Designing a nanobody against a Thermoproteus NifX family protein

The starting design is a 124-residue nanobody that rests mainly by its CDR1 loop on the target, a NifX family iron-molybdenum cluster-binding protein from Thermoproteus. Every structure and outcome here is a computational prediction, not a laboratory measurement.

Target sequence: MELGITASADGYVFPGHFAHADKFYIYEYDGRGVRLVEVRENPLSRASDLDTEGHAHVGPRAHGVAKYSWLRENALPDVEVIIATAACQTSVDYFTSEGVRVLFTDPAPINMLEKYMGENAEELNRVLGYAD

Starting nanobody: QVQLVESGGSLVQPGGSLRLSCAASGRLFFINYVGWFRQAPGKEREFVAAINWFGGTTNYADSAKGRFTLSRDNTKNTVYLQMNSLKPDDTAVYYCAASQTGRNPTRESNYQYWGQGTQVTVSS

Co-folded model of the target and the binder:
């Protein structure tokens, strides 16, 4: 099971709406522990940085469902669970309809969340509905 | 682990108002709902209201609709229950609870963390 944790550039769970995160930390979860597989840059973060300067409509400027569909396809195609601090209802509804769970947590250091997940697999299994 | 602390319970006259607070402390991993339940003497604990942690969508018991308002202050990690037009039947211990599941927020079995409760008494 692939988990996508939203992140700030300085290694915290991103304190805002997950679509604006700097990065995504991709973990594999096997029912017992988590393993970091990849750290991805968020394409929407880079697009936001360019929007105010150039008016170049490079990258996605879509709103609502189209924005989240684009994000899933281009950044999170393999992710089954998103872990974030905040989301709007439209994004939760979209990802849920595509079979992606959205879980919420405090903004914390990513390494602290990683340790918590590894030490609390029984809780994580209950939250995810992970069957033995 | 999440720790929940209720406050604001007191004695109030019928028709009065009261604001309860639920402050979450410790680590808040995998929380979907924060809810209020109440238990009157000799009665089963019953659902009052719940709010989605992320989106602010609220659910109210029929007894609370139109009189109670649930809100969240993200800057303080606090959920508020504003209770207006209080009646003697509202007398109970009010419990804050947090759910890690996206399941029906009106069922107390879906809540994993519970506060110790705050007493609300509506009497002359």
């Amino acid at each position: 099971m692939e988990l996508g944790i939203t992140a700030s550039a300085d290694g915290y769970v991103f304190p805002g709406h997950f679509a604006h995160a700097d990065k995504f930390y991709i973990y594999e979860y096997d029912g017992r522990g988590v393993r970091l597989v990849e750290v991805r840059e968020n394409p929407l973060s880079r697009a936001s940085d360019l929007d105010t300067e150039g008016h170049a409509h490079v990258g996605p400027r879509a709103h609502g469902v189209a924005k989240y569909s684009w994000l899933r396809e281009n950044a999170l195609p393999d992710v089954e669970v998103i872990i974030a601090t905040a989301a709007c209802q439209t994004s939760v509804d979209y990802f849920t309809s595509e079979g992606v769970r959205v879980l919420f947590t405090d903004p914390a250091p990513i390494n602290m969340l990683e340790k918590y997940m590894g030490e609390n697999a029984e809780e994580l299994n209950r939250v995810l509905g992970y069957a033995d | 682990q999440v720790q929940l602390v209720e406050s604001g319970g007191s004695l109030v006259q019928p028709g009065g108002s009261l604001r309860l607070s639920c402050a979450a402390s410790g680590r808040l991993f995998f929380i979907n709902y924060v809810g209020w339940f109440r238990q009157a003497p000799g009665k089963e604990r019953e659902f009052v209201a719940a709010i989605n942690w992320f989106g602010g969508t609220t659910n109210y018991a029929d007894s609370a609709k139109g009189r109670f308002t649930l809100s969240r202050d993200n800057t303080k990690n606090t959920v508020y229950l504003q209770m207006n037009s209080l009646k003697p039947d509202d007398t109970a211990v009010y419990y804050c609870a947090a759910s890690q599941t996206g399941r029906n927020p009106t069922r107390e079995s879906n809540y994993q963390y519970w506060g110790q409760g705050t007493q609300v008494t509506v009497s002359s």

Numbering runs sequentially along each chain, without an antibody scheme. Binder L28, F30 and I31 hydrogen-bond through their backbones to target F104 through D106. F30 also nestles among target I83, L103, L113, Y116, M117, L124 and V127, with binder R27 and F29 against the neighboring helix. In CDR2, F54 lies on target V92 and F104, and in CDR3, Q100 hydrogen-bonds to target E123 and R126. Each mutant is compared with the parent sequence, the best design so far.

Think of I31V, F54G and G102P together as a large predicted upgrade to binding. V31 keeps its backbone bond to target F104. Losing the F54 ring may let CDR2 settle beside target T85 through A87, while P102 gives CDR3 new contacts with target Y130 and D132. No swap can be credited alone, and all three enter the parent sequence.

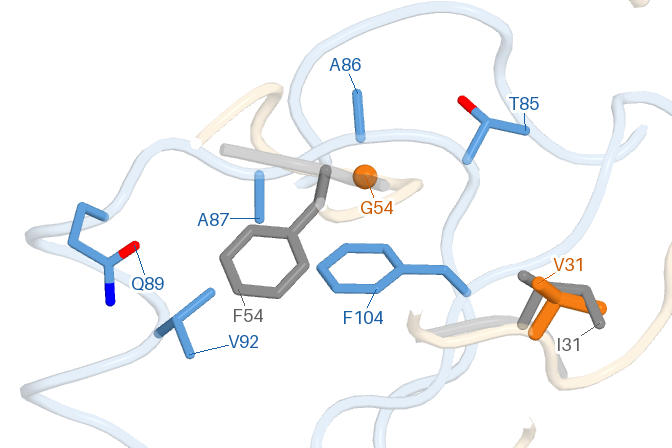
F54G and I31V near target T85, A86, A87 and F104, with old side chains gray, new ones orange and target residues blue. Here and below, any dashes link polar atoms that lie close in one sampled model; a bond that most other predictions lack is treated as absent in the text.

Should Y113W be adopted, the target is expected to be held much more weakly. The binder's tyrosine only grazes target Y116 and E123, yet tryptophan leaves no reliable pose. The larger ring may not fit at this edge.

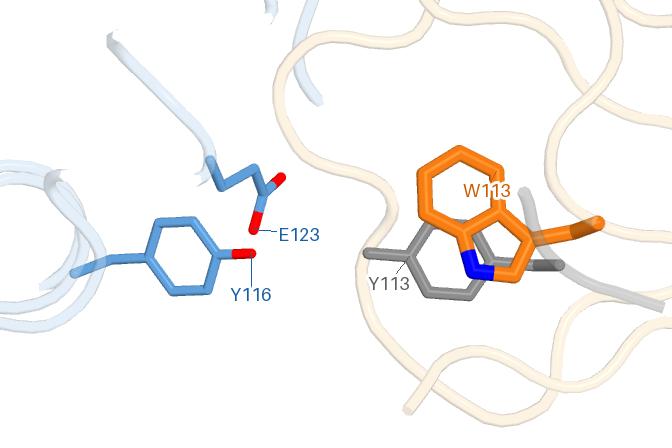
Y113W beside target Y116 and E123.

What is modeled next is V31I, Q100D and R103Y, and the set appears to impair binding severely. No convincing complex emerges. Binder Q100 hydrogen-bonds to target E123 in the parent sequence, so an aspartate there could be repelled, although the other swaps may contribute.

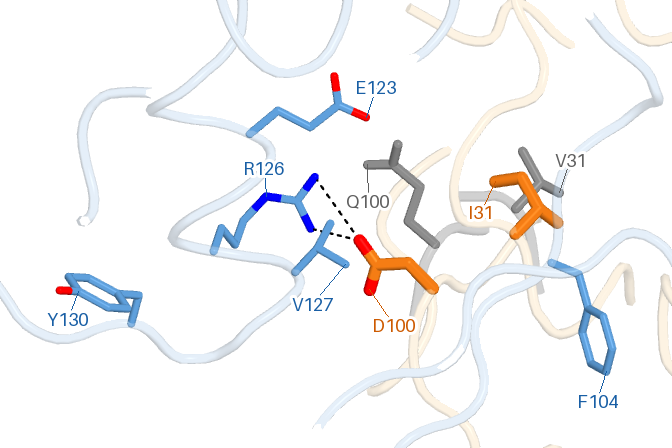
Q100D and V31I with target F104, E123 and R126.

Predicted binding after V31I, T57L and R103I: reduced. L57 leans on target Q89, I103 finds no lasting partner, and I31 keeps the backbone bond. Binder R27 loses its hold on target P107, A108 and M112, but new contacts form elsewhere, so the cause is unclear.

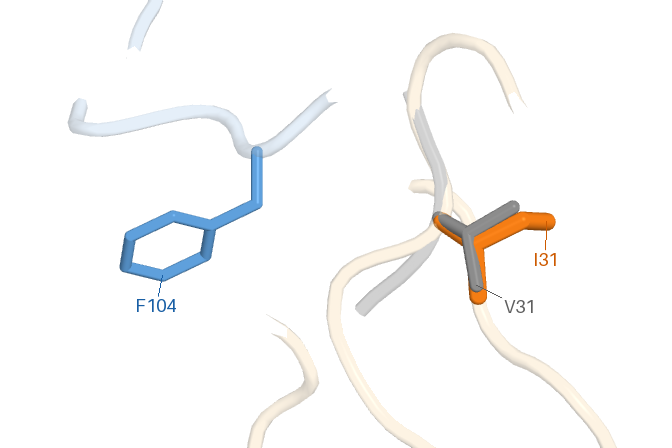
V31I beside target F104.

Combining F29W, V31I and G55T leaves the nanobody a stronger binder, by prediction. W29 covers the same target residues as phenylalanine (A108, M112, L113 and Y116), and I31 bonds as valine does. The clearest novelty is T55, which both touches and hydrogen-bonds to target Q89, out of glycine's reach. All three join the parent sequence.

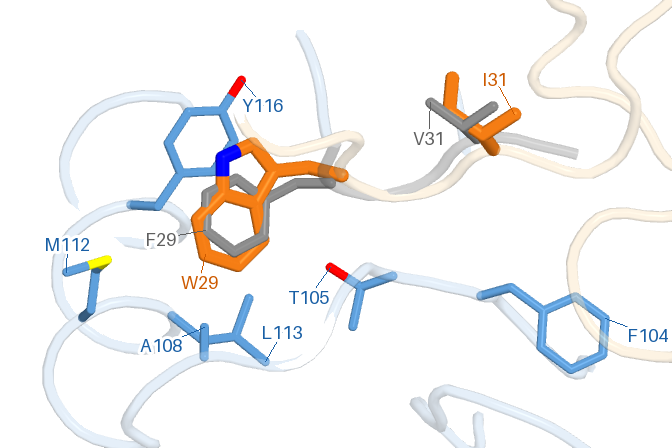
F29W and V31I with target F104, A108, M112, L113 and Y116.

For the L28I and Y113A mutant, computed affinity holds about steady. I28 keeps backbone bonds to target T105 and D106, and alanine gives up only the tyrosine's faint contact with target E123. Binder position 113 seems to accept shrinking more readily than growing. Neither swap is kept.

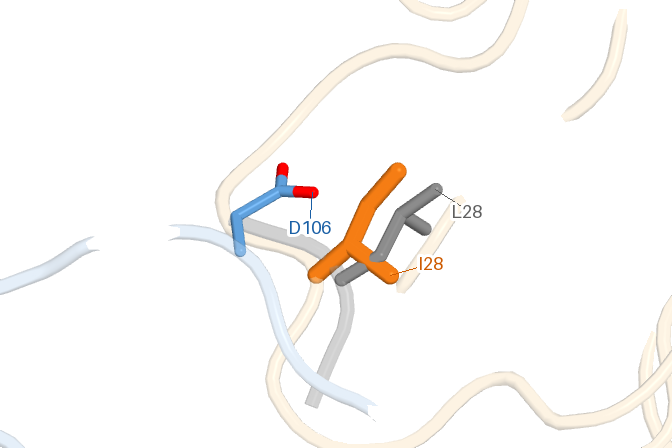
L28I beside target D106.

Think of I31V, N32D and G54P as a predicted downgrade to binding. P54 touches target F104, but the backbone bond from G54 to target A87 disappears, as does the bond from binder T55 to target Q89. Proline lacks an amide hydrogen and restricts the backbone, which could explain both. D32 makes little contact, and its share is unknown.

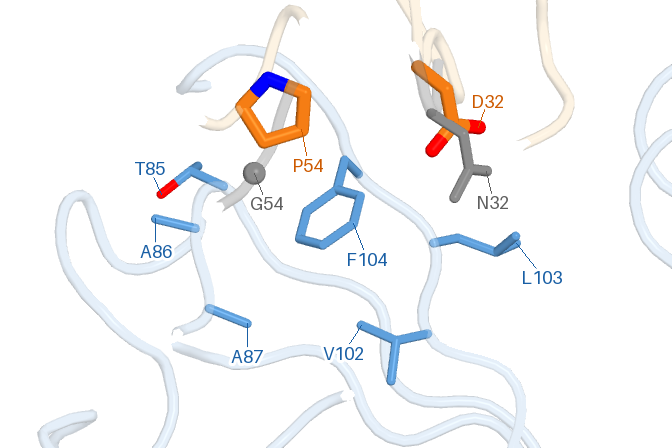
G54P and N32D near target A87, V102, L103 and F104.

Should Q112D be adopted, the target is predicted to be held more tightly. The binder's glutamine merely rests on target Y130, whereas aspartate forms a salt bridge with target R126, the likely source of the gain. Binder N32 also picks up bonds to the backbone of target V102 and F104. D112 enters the parent sequence.

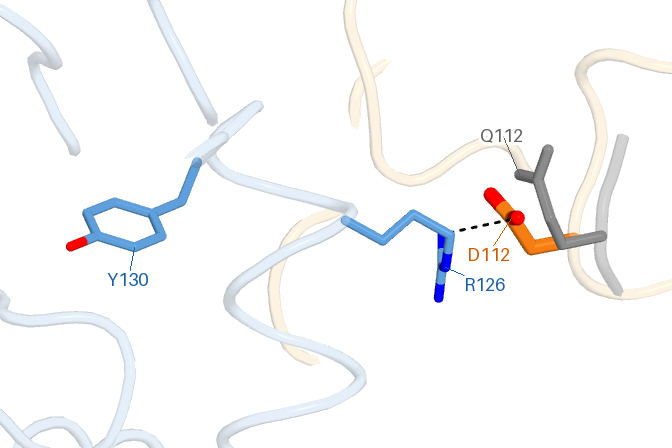
Q112D with target R126 and Y130.

Modeled together, F30Y, G54E and Q100N appear to impair binding greatly. The nanobody adopts a different pose. Y30 leaves the hydrophobic pocket for target R101 and L103, E54 trades target A87 for Q89 and T96, and N100 loses target E123 and R126. Burying a hydroxyl may be costly, but three contact points change at once.

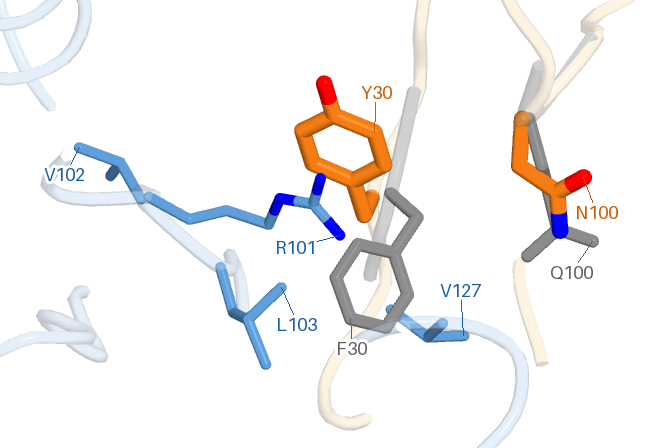
F30Y and Q100N near target R101, L103 and V127, with the old binder laid onto the new pose.

Predicted binding after R103D: essentially unchanged. The binder's arginine has no regular partner, and aspartate makes a salt bridge to target R101. Contacts lost elsewhere, including one from binder N77 to target D106, may offset it. The parent sequence stands.

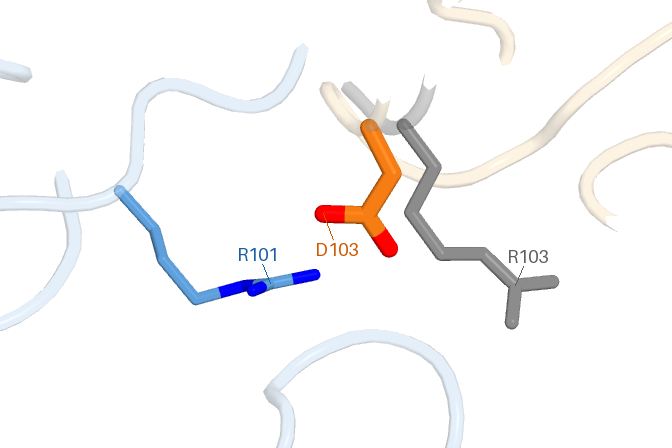
R103D beside target R101.

Pairing Q100R with R103D leaves the nanobody a stronger binder in the prediction. Where glutamine offers hydrogen bonds, R100 forms a salt bridge with target E123, while bonding to target Y116 and still touching V127. D103 again pairs with target R101. Since R103D alone is neutral, Q100R probably supplies the gain, at least in this pairing. Both are carried forward.

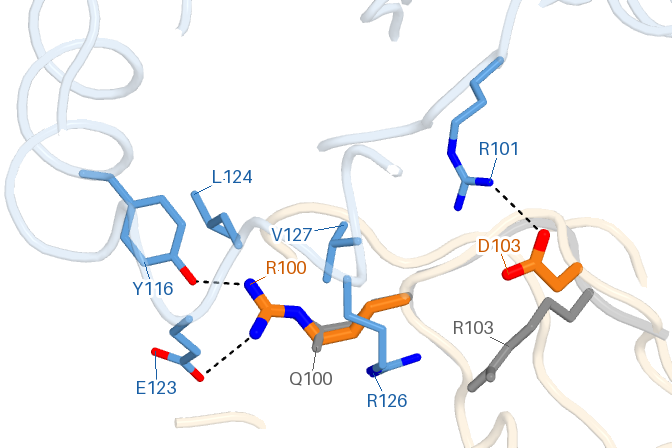
Q100R and R103D with target R101, Y116, E123 and V127.

For the W29F mutant, predicted affinity stays about level. Either ring covers target A108, M112, L113 and Y116, suggesting that the earlier gain involving F29W owes more to its companion swaps. W29 stays.

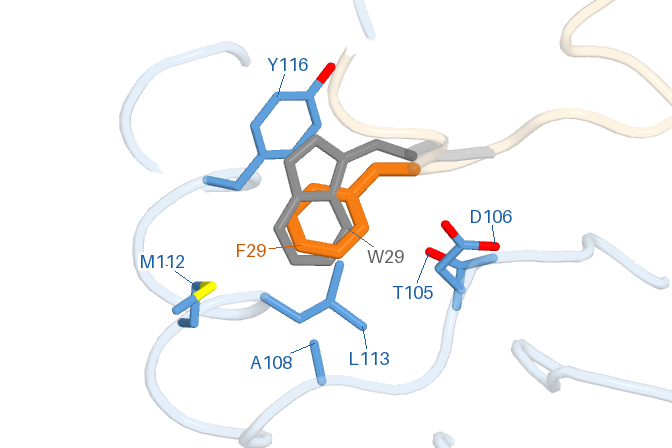
W29F against target A108, M112, L113 and Y116.

Think of G54Y with D103W as a large predicted downgrade to binding. No dependable pose is found. Tyrosine may crowd the spot where binder G54 bonds to target A87, and tryptophan cannot make the salt bridge to target R101. Either could matter.

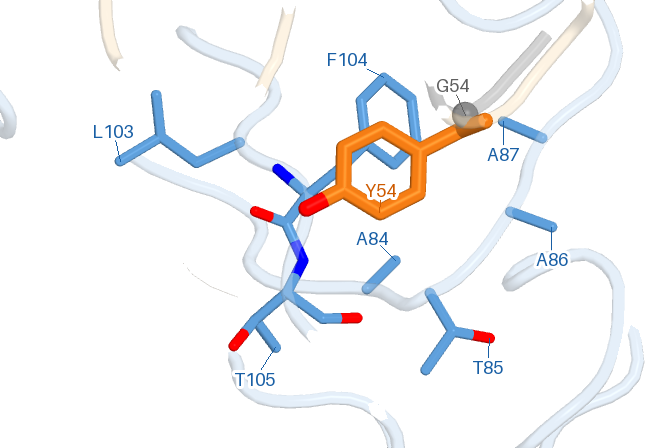
G54Y near target T85, A86, A87 and F104, with the mutant laid onto the earlier design's pose.

Should T101W, D103Q and D112W be adopted, the modeled hold on the target becomes far weaker. The binder forfeits its salt bridges to target R101 and R126. W112 lies against target R126 and V127, while W101 and Q103 make only glancing contact. Aromatic bulk seems a poor substitute for charge pairing here.

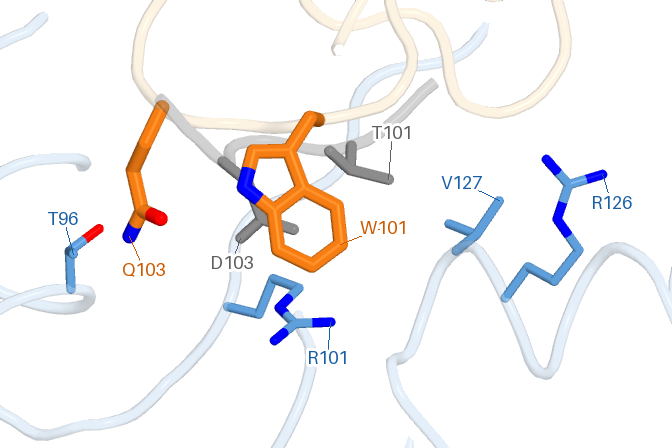
T101W and D103Q with target T96, R101, R126 and V127.

What is modeled now is F30H with P102Y, which appears to impair binding sharply. The nanobody has no credible placement. Histidine is smaller and more polar than phenylalanine, probably a poor match for the hydrophobic pocket. Tyrosine also replaces a rigid proline that now sits on target R101 and L103, so the blame cannot be divided.

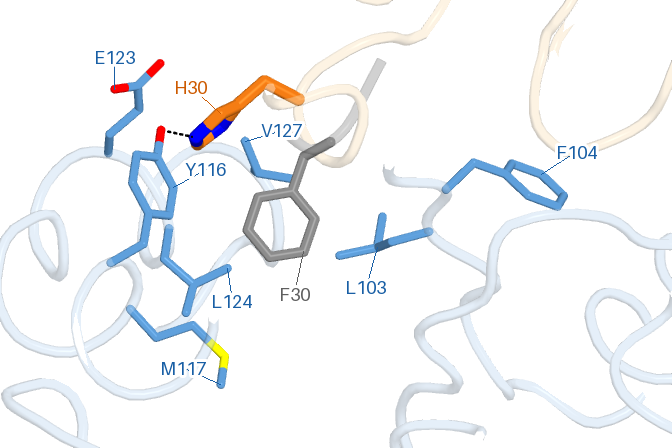
F30H among target L103, Y116, M117, L124 and V127.

Computed binding after W29F, N32Y and T57S: about the same. F29 covers the usual patch, and S57 preserves the hydrogen bond to target Q89. Y32 exchanges asparagine's bonds to the target backbone for ring contacts with L103 and F104, perhaps an even trade, while binder D103 loses its salt bridge. None is kept.

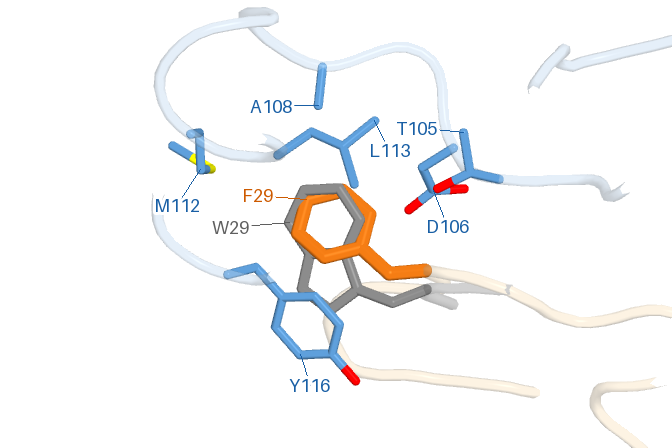
W29F beside target A108, M112, L113 and Y116.

N32K leaves the nanobody a much weaker binder, as predicted here. Lysine retains neither the bonds to target V102 and F104 nor the contact with L103, and binder P102 loses its contacts too. Tyrosine is tolerated without those bonds, so the trouble is probably a charged side chain that offers nothing in their place.

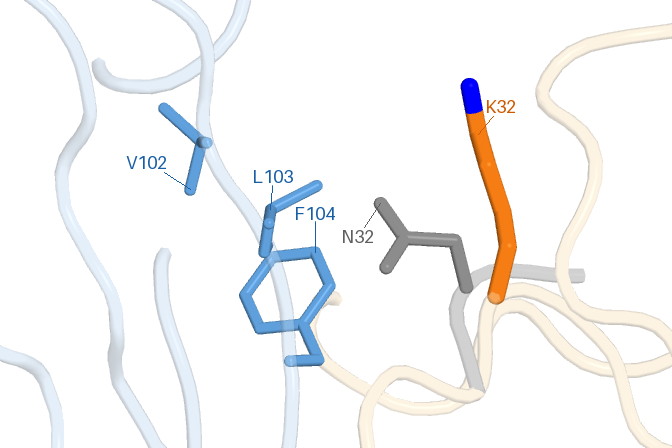
N32K beside target V102, L103 and F104.

For the R100L and T101S mutant, predicted affinity declines. Leucine touches target E123 and V127 but cannot reproduce arginine's salt bridge or its bond to target Y116. A new hydrogen bond from binder S101 to target R101 apparently fails to compensate.

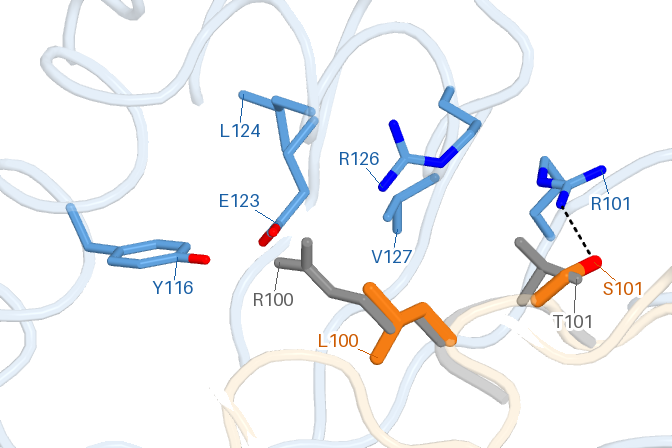
R100L and T101S with target R101, Y116, E123 and V127.

The best design overall is the parent sequence established by Q100R and R103D. It differs from the start by F29W, F54G, G55T, Q100R, G102P, R103D and Q112D, and is predicted to bind far better, with a confidently modeled interface.

Final nanobody: QVQLVESGGSLVQPGGSLRLSCAASGRLWFINYVGWFRQAPGKEREFVAAINWGTGTTNYADSAKGRFTLSRDNTKNTVYLQMNSLKPDDTAVYYCAASRTPDNPTRESNYDYWGQGTQVTVSS

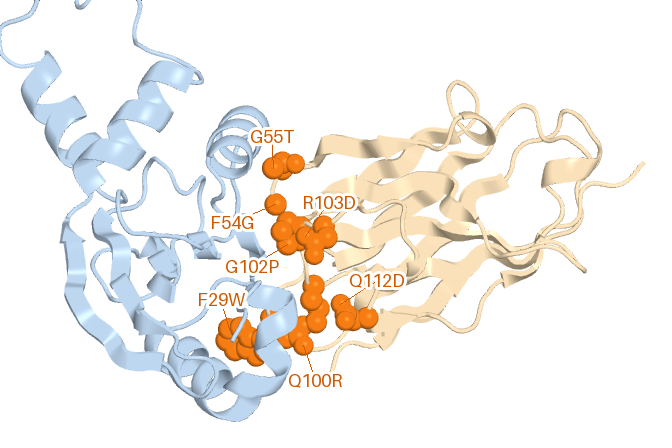
The whole final complex, with the target pale blue, the binder pale orange and side chains that differ from the start as orange spheres.

The predictions favor a CDR1 that pairs its backbone with target F104 through D106, with F30 in the hydrophobic pocket and tryptophan or phenylalanine at binder position 29. Position 32 suits asparagine and seems to tolerate tyrosine. In CDR2, they favor glycine at 54 against target A87, and small hydroxyl-bearing side chains at 55 and 57 for target Q89. In CDR3, they favor P102 and complementary charges: binder R100 for target E123, binder D112 for target R126 and, less decisively, binder D103 for target R101.

They disfavor lysine at binder position 32 and tryptophan at 113. More tentatively, since these swaps come in groups, they disfavor polar rings at 30, replacing the glycine at 54, acidic or purely hydrophobic side chains at 100, and trading the CDR3 salt bridges for bulk.